# Mutating an antibody against a DUF3088 protein

The target is a DUF3088 family protein from an unclassified Ensifer: MTTQKLFLLTPGFEADGEKQFCPDCMLLEGVLAVFGQETAGLEVVRVPFAKPRKLLVDLVGEEHQSCPALVREVNGRLVAIDDPKQILAVLHEDFGIPTARGMA

The starting binder is an antibody Fv, a pair of heavy and light variable domains: VH: EVQLQQPGPVLVKPGASVRMSCKASGYNIKNYFMNWVKQSHGKSLEWIGIISPAFGTLKYNQKFKGKATLTVDTSSSTAYMELNSLTSEDSAVYYCTRGVPSIYSKNGTSYWGQGTSVTVSS VL: DVVLTQTPLSLPVNIGDQASISCKSTKSLHLVEGISNLDWYLQKPGQSPQLLIYLASNRASGVPDRFSGSGSGTDFTLKISRVEAEDLGVYYCFQQNGPYTFGSGTKLEIK

Predicted complex (target, then binder):
């Protein structure tokens, strides 16, 4: 059985001299917190803000290390989805989370 | 540098089993897909199966279900294939190979072991 | 099963000729937007196969630019613009969109 991996930036990182967080990653953290039972089979990997993000780069290369990223095996190849709307659609279809209202 | 090392030729009797190794170096074996390929003398390549621990992948060509068993030992960075109930039709060269892993690879390539020749004779 | 039909099965050439090899699939090899999941390998005499082209048109590392791949969906072509002696061997296409299969091979050989 093929496993999907969701890569998120660790919350509360330092960038440009100040503490920040990734809004899109935080959205997905909220989804995971509320729908934890549905997404129990999803592997979530939290990576630091600083590049290179080795765990992600090792799978999809340095040019595709933006987070959030949902890495999937599709017909023998790794494909990364980095659009939060598309990630939510896959989580709905594959894990049964509710649809995201207003995101099309 | 990525390398896949396979053992040299083996001679086995009909009805026996053989387990051959593919030692990977230069990368993390658990994050990639390892394929096994059969080539009988003078014939085309046949895909046997694919395994990846990190993605839970284990698939076999239907022709080789029940014949071949694929495993990976991540601690020793070694993939294995076992062939059971050997017959003369199993005499072939067997390759392990790692292809281009993602659709984003630039200047990607494949890595192949040198092949293990299996000869089944009485 | 997905069947890959290569033509020709034997391709005699002179050094310096252009060569063209076809691979046709019984099933679409479309993977994601614009990308076809079809690879080309060369097996030189006495060697393991080596990757030439991945995902239909991407030249693998170290492969000379005289090799090119094209096509999508079900129809694919490998071209060699100027055949050299080191190009002789058997060419295979390979797909991963169904149960993984190789083509039957095309032997490139000197006339």
């Amino acid at each position: 059985m093929t496993t999907q991996k969701l890569f998120l930036l660790t919350p509360g990182f330092e960038a440009d001299g100040e503490k920040q967080f990734c809004p899109d990653c935080m959205l997905l953290e909220g989804v995971l917190a509320v729908f934890g039972q549905e997404t129990a089979g999803l592997e979530v990997v939290r990576v630091p803000f600083a590049k290179p993000r080795k765990l992600l780069v090792d799978l999809v290369g340095e040019e595709h290390q933006s987070c959030p990223a949902l890495v999937r095996e599709v017909n023998g190849r790794l494909v990364a989805i980095d659009d939060p709307k598309q990630i939510l659609a896959v989580l709905h279809e594959d894990f049964g989370i509710p649809t995201a209202r207003g995101m099309a | 540098e990525v390398q896949l090392q396979q053992p040299g030729p083996v001679l086995v009797k009909p009805g026996a089993s053989v387990r051959m190794s593919c030692k990977a170096s230069g990368y993390n074996i658990k994050n990639y897909f390892m394929n096994w390929v059969k080539q009988s003398h003078g014939k085309s390549l046949e895909w046997i199966g694919i395994i990846s621990p990190a993605f839970g992948t284990l698939k076999y060509n239907q022709k080789f279900k029940g014949k071949a068993t694929l495993t990976v030992d991540t601690s020793s960075s070694t993939a294995y294939m076992e062939l059971n109930s050997l017959t003369s039709e199993d005499s072939a060269v067997y390759y392990c190979t790692r292809g281009v892993p993602s659709i984003y690879s630039k200047n990607g390539t494949s890595y192949w072991g040198q092949g293990t020749s299996v000869t089944v004779s009485s | 099963d997905v069947v890959l039909t290569q033509t020709p099965l034997s391709l005699p050439v002179n050094i310096g000729d252009q060569a063209s090899i076809s691979c046709k699939s019984t099933k679409s090899l479309h993977l994601v937007e614009g990308i076809s999941n079809l690879d080309w390998y060369l097996q030189k005499p006495g060697q393991s196969p080596q990757l030439l082209i991945y995902l239909a048109s991407n030249r693998a590392s170290g492969v000379p630019d005289r090799f090119s791949g094209s096509g999508s969906g079900t129809d694919f072509t490998l071209k060699i613009s100027r055949v050299e002696a080191e190009d002789l061997g058997v060419y295979y296409c390979f797909q991963q969109n169904g149960p993984y299969t190789f083509g039957s091979g095309t032997k490139l050989e000197i006339k």

Antibody residues carry the prefix H: or L: for their chain, and target residues carry none. Numbering runs sequentially along each chain rather than following an antibody scheme.

The site centers on a target hairpin, two strands and a turn running from Val71 to Ala80. Beside it lie the N-terminal residues and a helical stretch from Asp58 to Val60. In the starting complex, the CDR-H3 loop pairs its backbone with Leu78, CDR-H2 reaches toward the N-terminus, and the light chain gathers around Asn75 and Arg77.

All structures and effects described here are model predictions, and none has been checked by experiment. Each design builds on the current lead, the best sequence up to that point.

## Design 1: H:Pro101Lys

H:Pro101 sits in CDR-H3 and makes a backbone hydrogen bond with Leu78. With lysine in its place, the antibody is predicted to bind better, and this design becomes the current lead.

The backbone bond survives, while lysine lies against Leu59 and Leu78 and hydrogen-bonds to the Asp58 backbone. Both parts of the side chain probably help: the hydrocarbon stem covers leucines, and the amino tip suits a carbonyl oxygen.

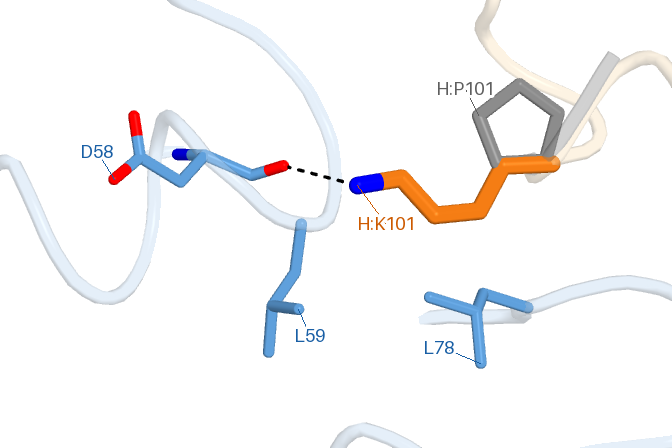
H:Pro101Lys beside Asp58, Leu59 and Leu78, with the old side chain gray, the new one orange and target residues blue. Throughout, dashed lines are the polar contacts of just the one model drawn; the discussion ignores those that don't recur across predictions.

## Design 2: H:Tyr32Lys and H:Lys59Asn

H:Tyr32 in CDR-H1 only grazes Asp58, while H:Lys59 in CDR-H2 forms a salt bridge with Glu73. Mutating both is computed to be strongly unfavorable, so the lead stands.

No reliable bound arrangement emerges. Losing the salt bridge is a plausible cost, but the two effects cannot be separated.

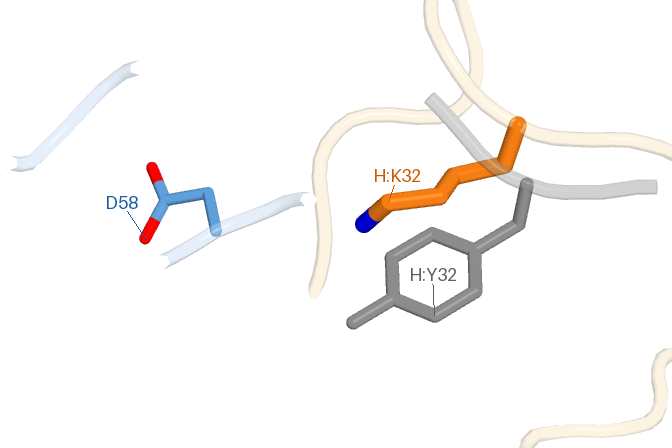
H:Tyr32Lys near Asp58, drawn in the parent design's pose.

## Design 3: H:Phe55Ser and H:Lys101Tyr

H:Phe55 in CDR-H2 nestles among Lys5, Leu59, Val71 and Leu78, with a backbone bond to Thr3. H:Lys101 spans the helix and hairpin. Predicted binding is sharply reduced, and both mutations are dropped.

Serine makes no lasting contact, and tyrosine leaves the helix to lie along Gly76, Arg77 and Leu78. The antibody shifts, losing its hydrogen bond to Lys5 and salt bridge with Glu73. Uncovering the hydrophobic surface around Leu59 may contribute.

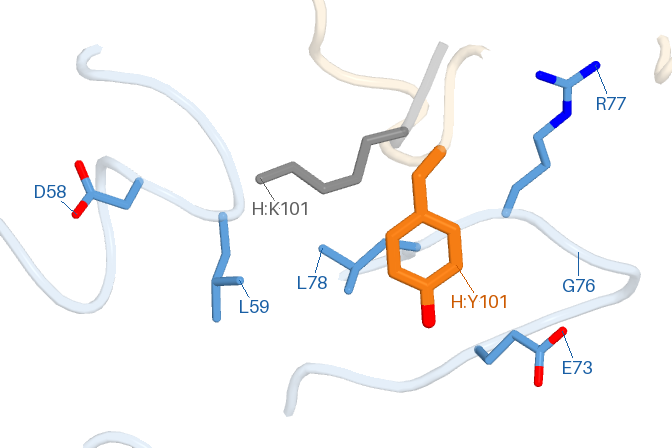
H:Lys101Tyr with Asp58, Leu59, Glu73 and Gly76 to Leu78.

## Design 4: L:Asn37Phe

L:Asn37 in CDR-L1 hydrogen-bonds to Arg77 and the backbone of Asn75. The modelled interface improves with phenylalanine, which joins the lead.

The ring rests against those same residues. Elsewhere, H:Phe33 gains contact with Gly76 and Arg77 and H:Thr57 bonds to Glu73, although L:Leu31 lets go of Val74 and Arg77. Amide and guanidinium groups have flat faces, which likely explains why an aromatic ring suits this polar spot.

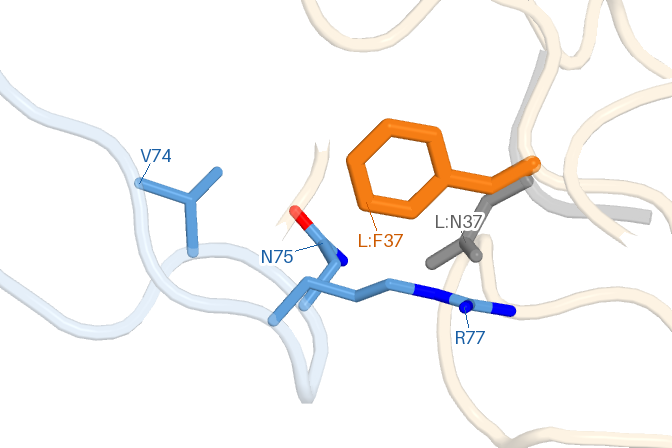
L:Asn37Phe beside Val74, Asn75 and Arg77.

## Design 5: H:Gly99Arg and H:Ser102Tyr

Both positions are in CDR-H3, where H:Gly99 has no stable target contact and H:Ser102 touches Leu78. The predicted effect is strongly negative, and the lead is unchanged.

The complex is too uncertain to read contacts from. Two much larger side chains might crowd the loop, though this design cannot show which matters.

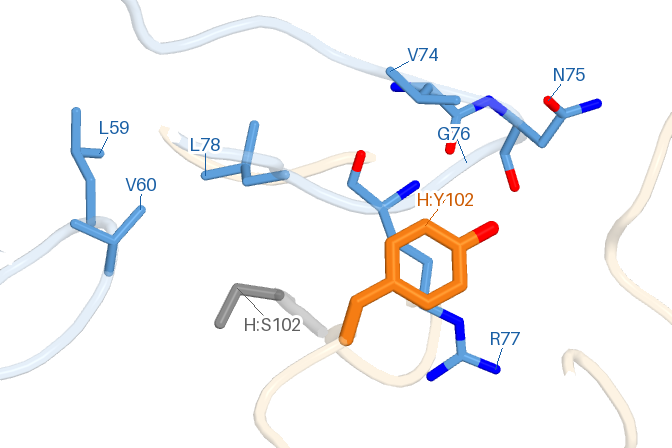
H:Ser102Tyr in the parent design's pose, with Leu59, Val60 and Val74 to Leu78.

## Design 6: L:Asp39Thr

L:Asp39 in CDR-L1 forms a salt bridge with Arg77. The threonine variant is predicted to bind far worse and is set aside.

Threonine still hydrogen-bonds to Arg77, while H:Phe55 loses touch with Val71. A neutral hydroxyl appears to be a poor substitute for a negative charge beside an arginine so enclosed by the antibody.

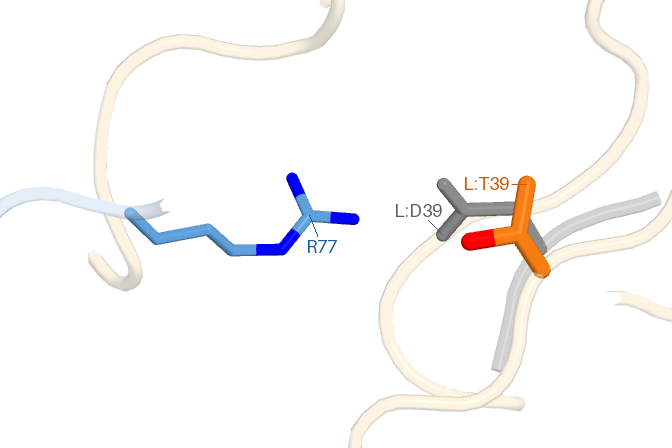
L:Asp39Thr next to Arg77.

## Design 7: H:Gly56Glu and L:Asp39Thr

H:Gly56 in CDR-H2 brushes Met1, Thr2 and Thr3, and L:Asp39 is again the charged partner of Arg77. This pair is computed to be unfavorable and is not kept.

Glutamate adds a hydrogen bond to Thr3, the Arg77 salt bridge again becomes a hydrogen bond, and H:Thr57 loses its bond to Glu73. The setback is smaller than with L:Asp39Thr alone, suggesting that glutamate partly compensates.

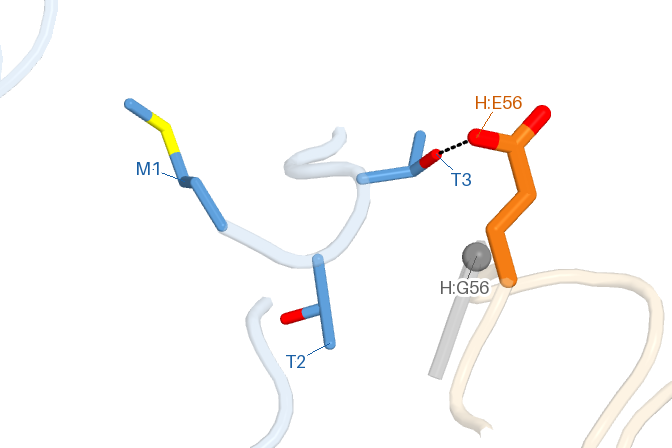
H:Gly56Glu beside Met1, Thr2 and Thr3.

## Design 8: H:Ser102Tyr

Here H:Ser102, the small CDR-H3 neighbor of Leu78, is mutated alone. Predicted binding is greatly reduced, so the lead keeps serine.

The antibody cannot be placed on the target with confidence. Tyrosine is thus enough to cause a loss like that of design 5, perhaps because these surroundings cannot accommodate its ring.

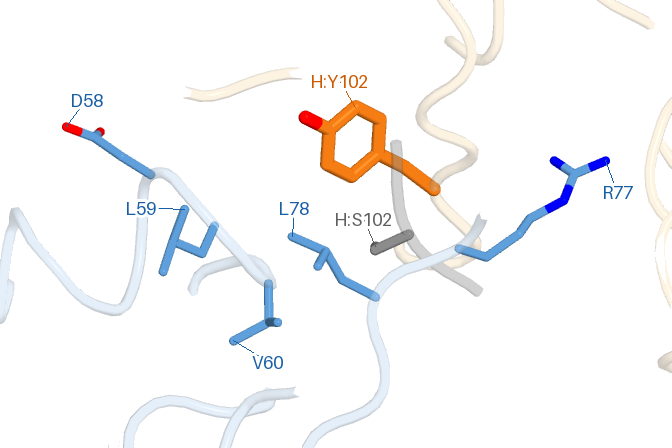
H:Ser102Tyr with Asp58 to Val60, Arg77 and Leu78, drawn in the parent design's pose.

## Design 9: H:Ser52Phe and H:Ser102Tyr

H:Ser52 in CDR-H2 makes no consistent target contact, and H:Ser102 leans on Leu78. With both made aromatic, the design is predicted to bind better and becomes the current lead.

H:Phe52 meets Leu78, and H:Tyr102 spreads over Val60, His64, Leu78, Val79 and Ala80, taking over Val60 and His64 from H:Tyr104. H:Phe55 trades its backbone bond with Thr3 for packing against Thr3 and Gln4.

Only H:Phe52 distinguishes this from design 8, so the effect of tyrosine depends on context or is outweighed by its partner. The added phenylalanine may steady an arrangement in which tyrosine fits, although it is never tried alone.

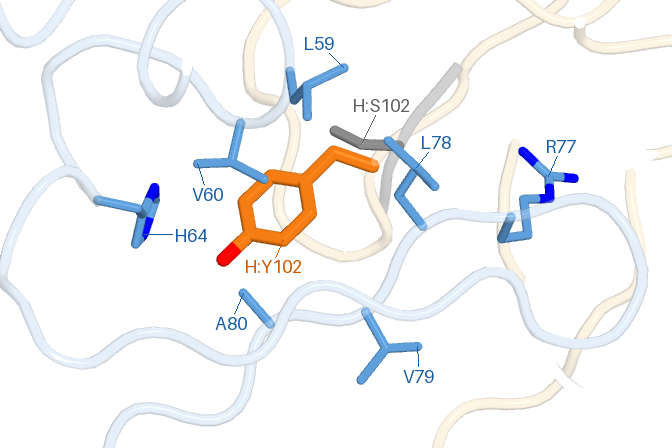
H:Ser102Tyr among Leu59, Val60, His64 and Arg77 to Ala80.

## Design 10: H:Gly99Arg

H:Gly99 in CDR-H3 still has no regular partner on the target. With arginine there, predicted binding is essentially unchanged, and the lead retains glycine.

The new side chain puts a positive charge near Arg77. Repulsion might be expected, and the contacts do not explain why it is tolerated.

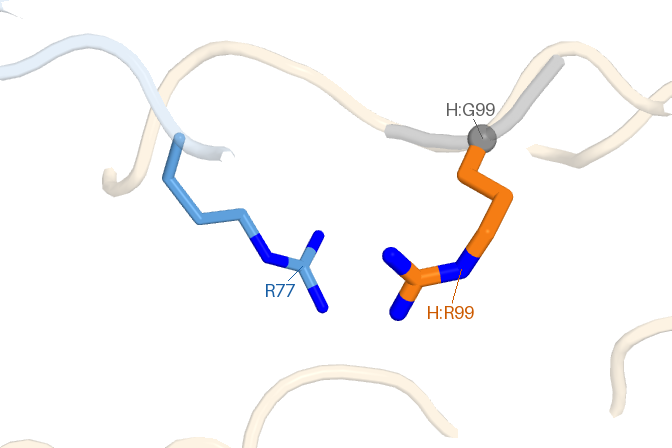
H:Gly99Arg near Arg77.

## Design 11: H:Phe55Asn and H:Val100Glu

H:Phe55 now touches Thr3 to Lys5, Leu59, Val71 to Glu73, and Leu78. H:Val100 in CDR-H3 bonds to Arg77 through its backbone. The modelled interface deteriorates severely, and neither mutation is kept.

No dependable pose remains. A small polar amide probably cannot replace the ring's broad packing, but the glutamate may share responsibility.

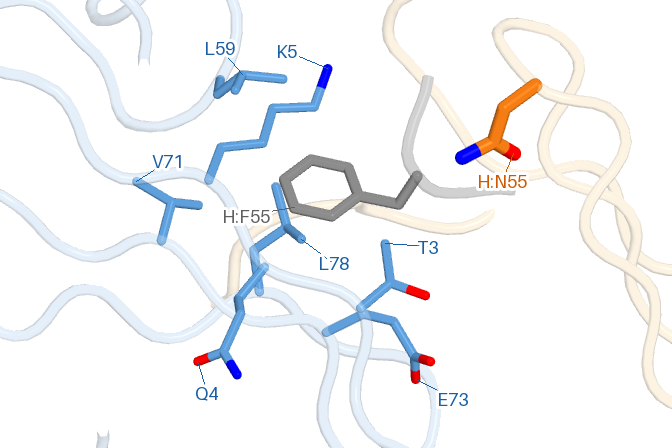
H:Phe55Asn in the parent design's pose, with Thr3 to Lys5, Leu59, Val71, Glu73 and Leu78.

## Design 12: H:Lys101Pro and H:Tyr102Ser

These mutations restore the starting CDR-H3. H:Lys101 reaches Asp58, Leu59 and Leu78, while H:Tyr102 covers Val60, His64 and Leu78 to Ala80. The predicted effect is heavily negative, so the lead holds.

The binding geometry becomes uncertain, even though this same loop docks in the starting antibody. Beyond the loss of side-chain contacts, the original loop may be a poor match for the phenylalanines added since.

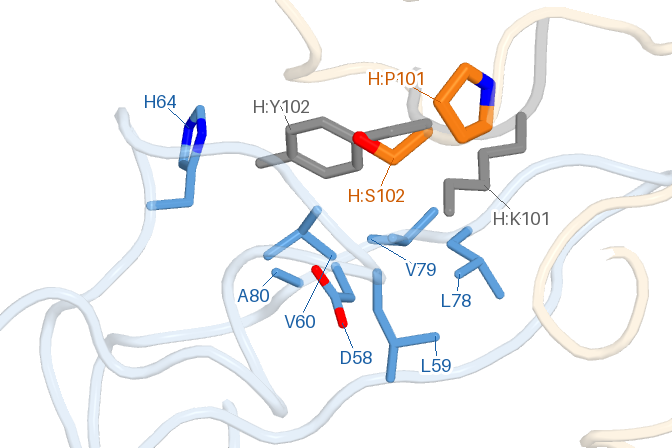
H:Lys101Pro and H:Tyr102Ser with Asp58 to Val60, His64 and Leu78 to Ala80.

## Design 13: H:Thr57Asn

H:Thr57 in CDR-H2 hydrogen-bonds to Glu73. Asparagine is computed to be highly unfavorable and is discarded.

It scarcely reaches Glu73, the antibody moves, and H:Lys101 loses its packing against Leu59 and Leu78. Both threonine and asparagine can donate hydrogen bonds, so the difference probably lies in shape and donor position.

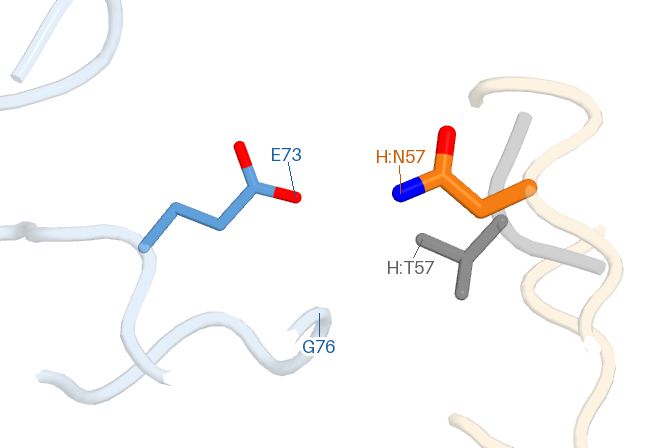
H:Thr57Asn near Glu73 and Gly76, with the parent antibody laid onto the variant's pose.

## Design 14: H:Phe52Val and H:Lys101Asp

H:Phe52 and H:Lys101 both press against Leu78, and the lysine also engages Asp58 and Leu59. This design is predicted to bind much worse and goes no further.

There is no trustworthy complex to inspect. Valine may be too short to reach Leu78, and aspartate would bring negative charge toward Asp58 and its carbonyl. Either could matter.

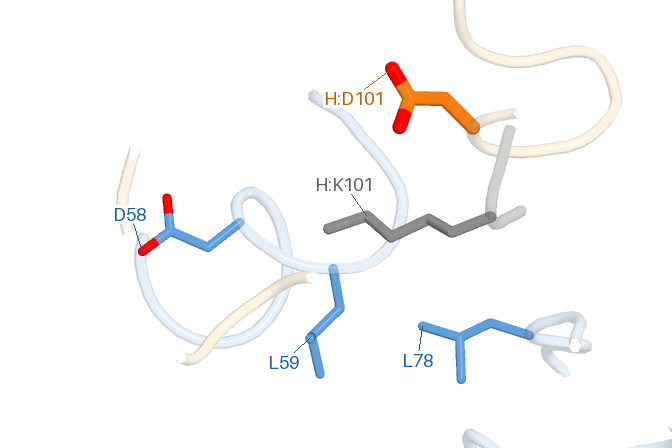
H:Lys101Asp with Asp58, Leu59 and Leu78, drawn in the parent design's pose.

## Design 15: H:Phe55Trp

H:Phe55 lies where the target's N-terminus, Leu59 and the hairpin meet. Enlarging it to tryptophan reduces predicted binding, and phenylalanine stays.

Tryptophan touches the same residues, but neighboring H:Ala54 loses its backbone hydrogen bond to Lys5. The bigger ring seems to nudge the loop without finding new partners.

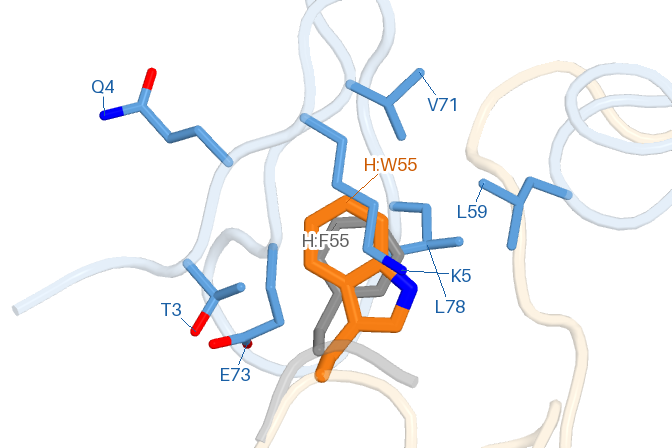
H:Phe55Trp among Thr3 to Lys5, Leu59, Val71, Glu73 and Leu78.

## Design 16: H:Leu58Ile and L:Leu31Val

H:Leu58 in CDR-H2 has no persistent target contact, and L:Leu31 in CDR-L1 rests on Asn75. The predicted effect is positive, and both mutations enter the lead.

Isoleucine remains off the target, and valine still meets Asn75. The gains appear nearby, as H:Thr57 packs against Glu73 and L:Asn97 hydrogen-bonds to Asn75. These beta-branched residues may subtly reshape their loops, but neither can be credited alone.

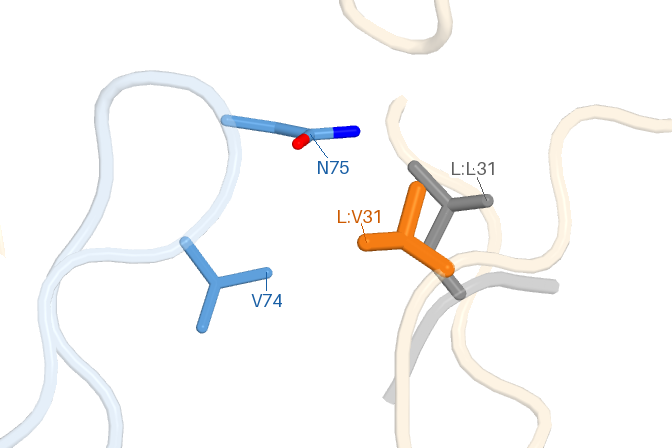
L:Leu31Val beside Val74 and Asn75.

## Design 17: H:Lys101Gln and L:Val32Leu

H:Lys101 now bonds to the backbones of Asp58 and Leu59, and L:Val32 in CDR-L1 contacts Val74 and Val79. The modelled interface deteriorates sharply, leaving the lead in place.

Glutamine holds on to Leu78 but loses the helix, while leucine retains only Val74. CDR-H2 also loses its bonds to Thr2 and Lys5. Lysine's reach and charge may be missed, though the light-chain mutation could contribute too.

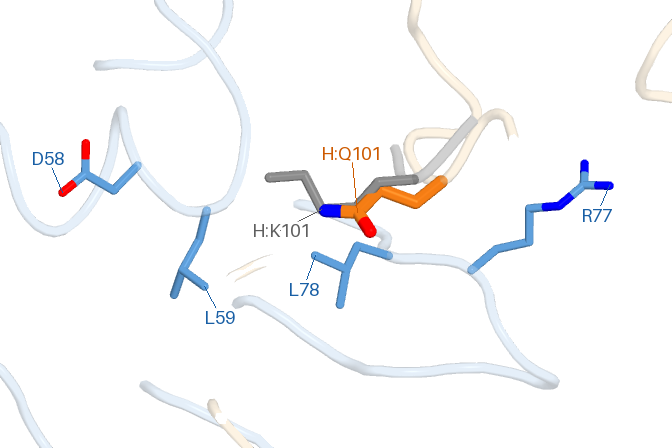
H:Lys101Gln with Asp58, Leu59, Arg77 and Leu78.

## Design 18: H:Phe33Met

H:Phe33 in CDR-H1 lies across Glu73, Gly76, Arg77 and Leu78. Methionine is computed to be unfavorable and is not adopted.

It merely skims Gly76. H:Phe55 loses Thr2 and H:Tyr102 loses His64, although other residues pick up contacts with Leu59 and Glu73. A flexible chain apparently covers this face of the hairpin less well than a flat ring.

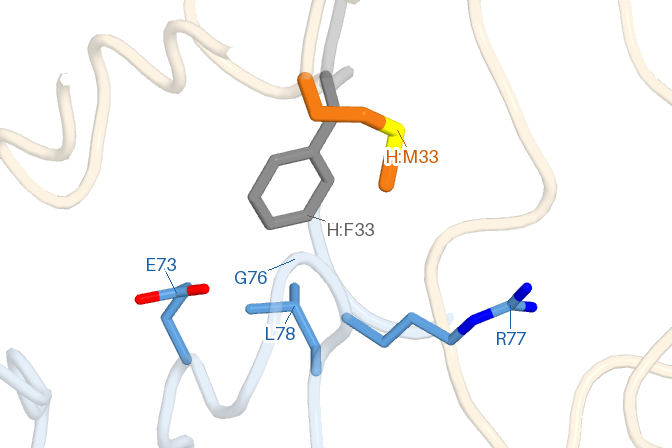
H:Phe33Met beside Glu73, Gly76, Arg77 and Leu78.

## The final antibody

The best overall is design 16: VH: EVQLQQPGPVLVKPGASVRMSCKASGYNIKNYFMNWVKQSHGKSLEWIGIIFPAFGTIKYNQKFKGKATLTVDTSSSTAYMELNSLTSEDSAVYYCTRGVKYIYSKNGTSYWGQGTSVTVSS VL: DVVLTQTPLSLPVNIGDQASISCKSTKSLHVVEGISFLDWYLQKPGQSPQLLIYLASNRASGVPDRFSGSGSGTDFTLKISRVEAEDLGVYYCFQQNGPYTFGSGTKLEIK

It carries H:Ser52Phe, H:Leu58Ile, H:Pro101Lys, H:Ser102Tyr, L:Leu31Val and L:Asn37Phe. It is predicted to bind far better than the starting antibody, and its interface is modelled with confidence.

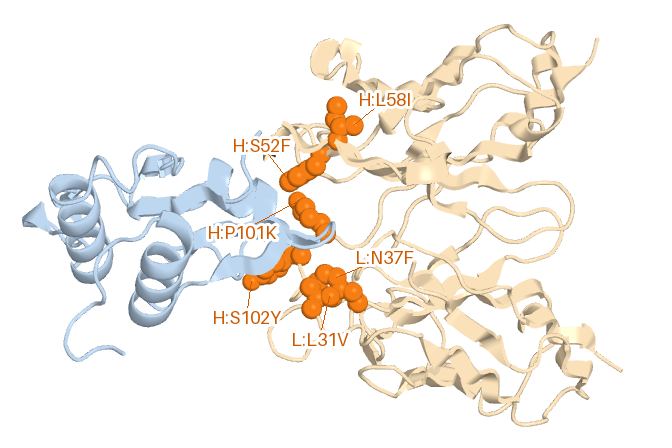
The final complex, with the target pale blue, the antibody pale orange and side chains that differ from the start as orange spheres.

## What this target wants from a binder

The predictions favor a CDR-H3 that pairs its backbone with Leu78, surrounded by aromatic rings: H:Phe33 across the hairpin, H:Phe55 toward the N-terminus, and H:Phe52 together with H:Tyr102. At H:101 they favor lysine, whose stem covers leucines while its tip reaches the helix backbone.

Around the hairpin's polar residues, they favor the negative charge of L:Asp39 for Arg77, the ring of L:Phe37 against Asn75 and Arg77, and the hydroxyl of H:Thr57 for Glu73. H:Ile58 and L:Val31 are favored as a pair.

They argue against neutralizing L:Asp39, putting asparagine at H:57, trading the H:Phe33 ring for methionine, enlarging H:Phe55, or adding H:Tyr102 without H:Phe52. Small polar residues at H:55 and replacements for H:Lys101 also look risky, although that evidence comes mostly from paired mutations.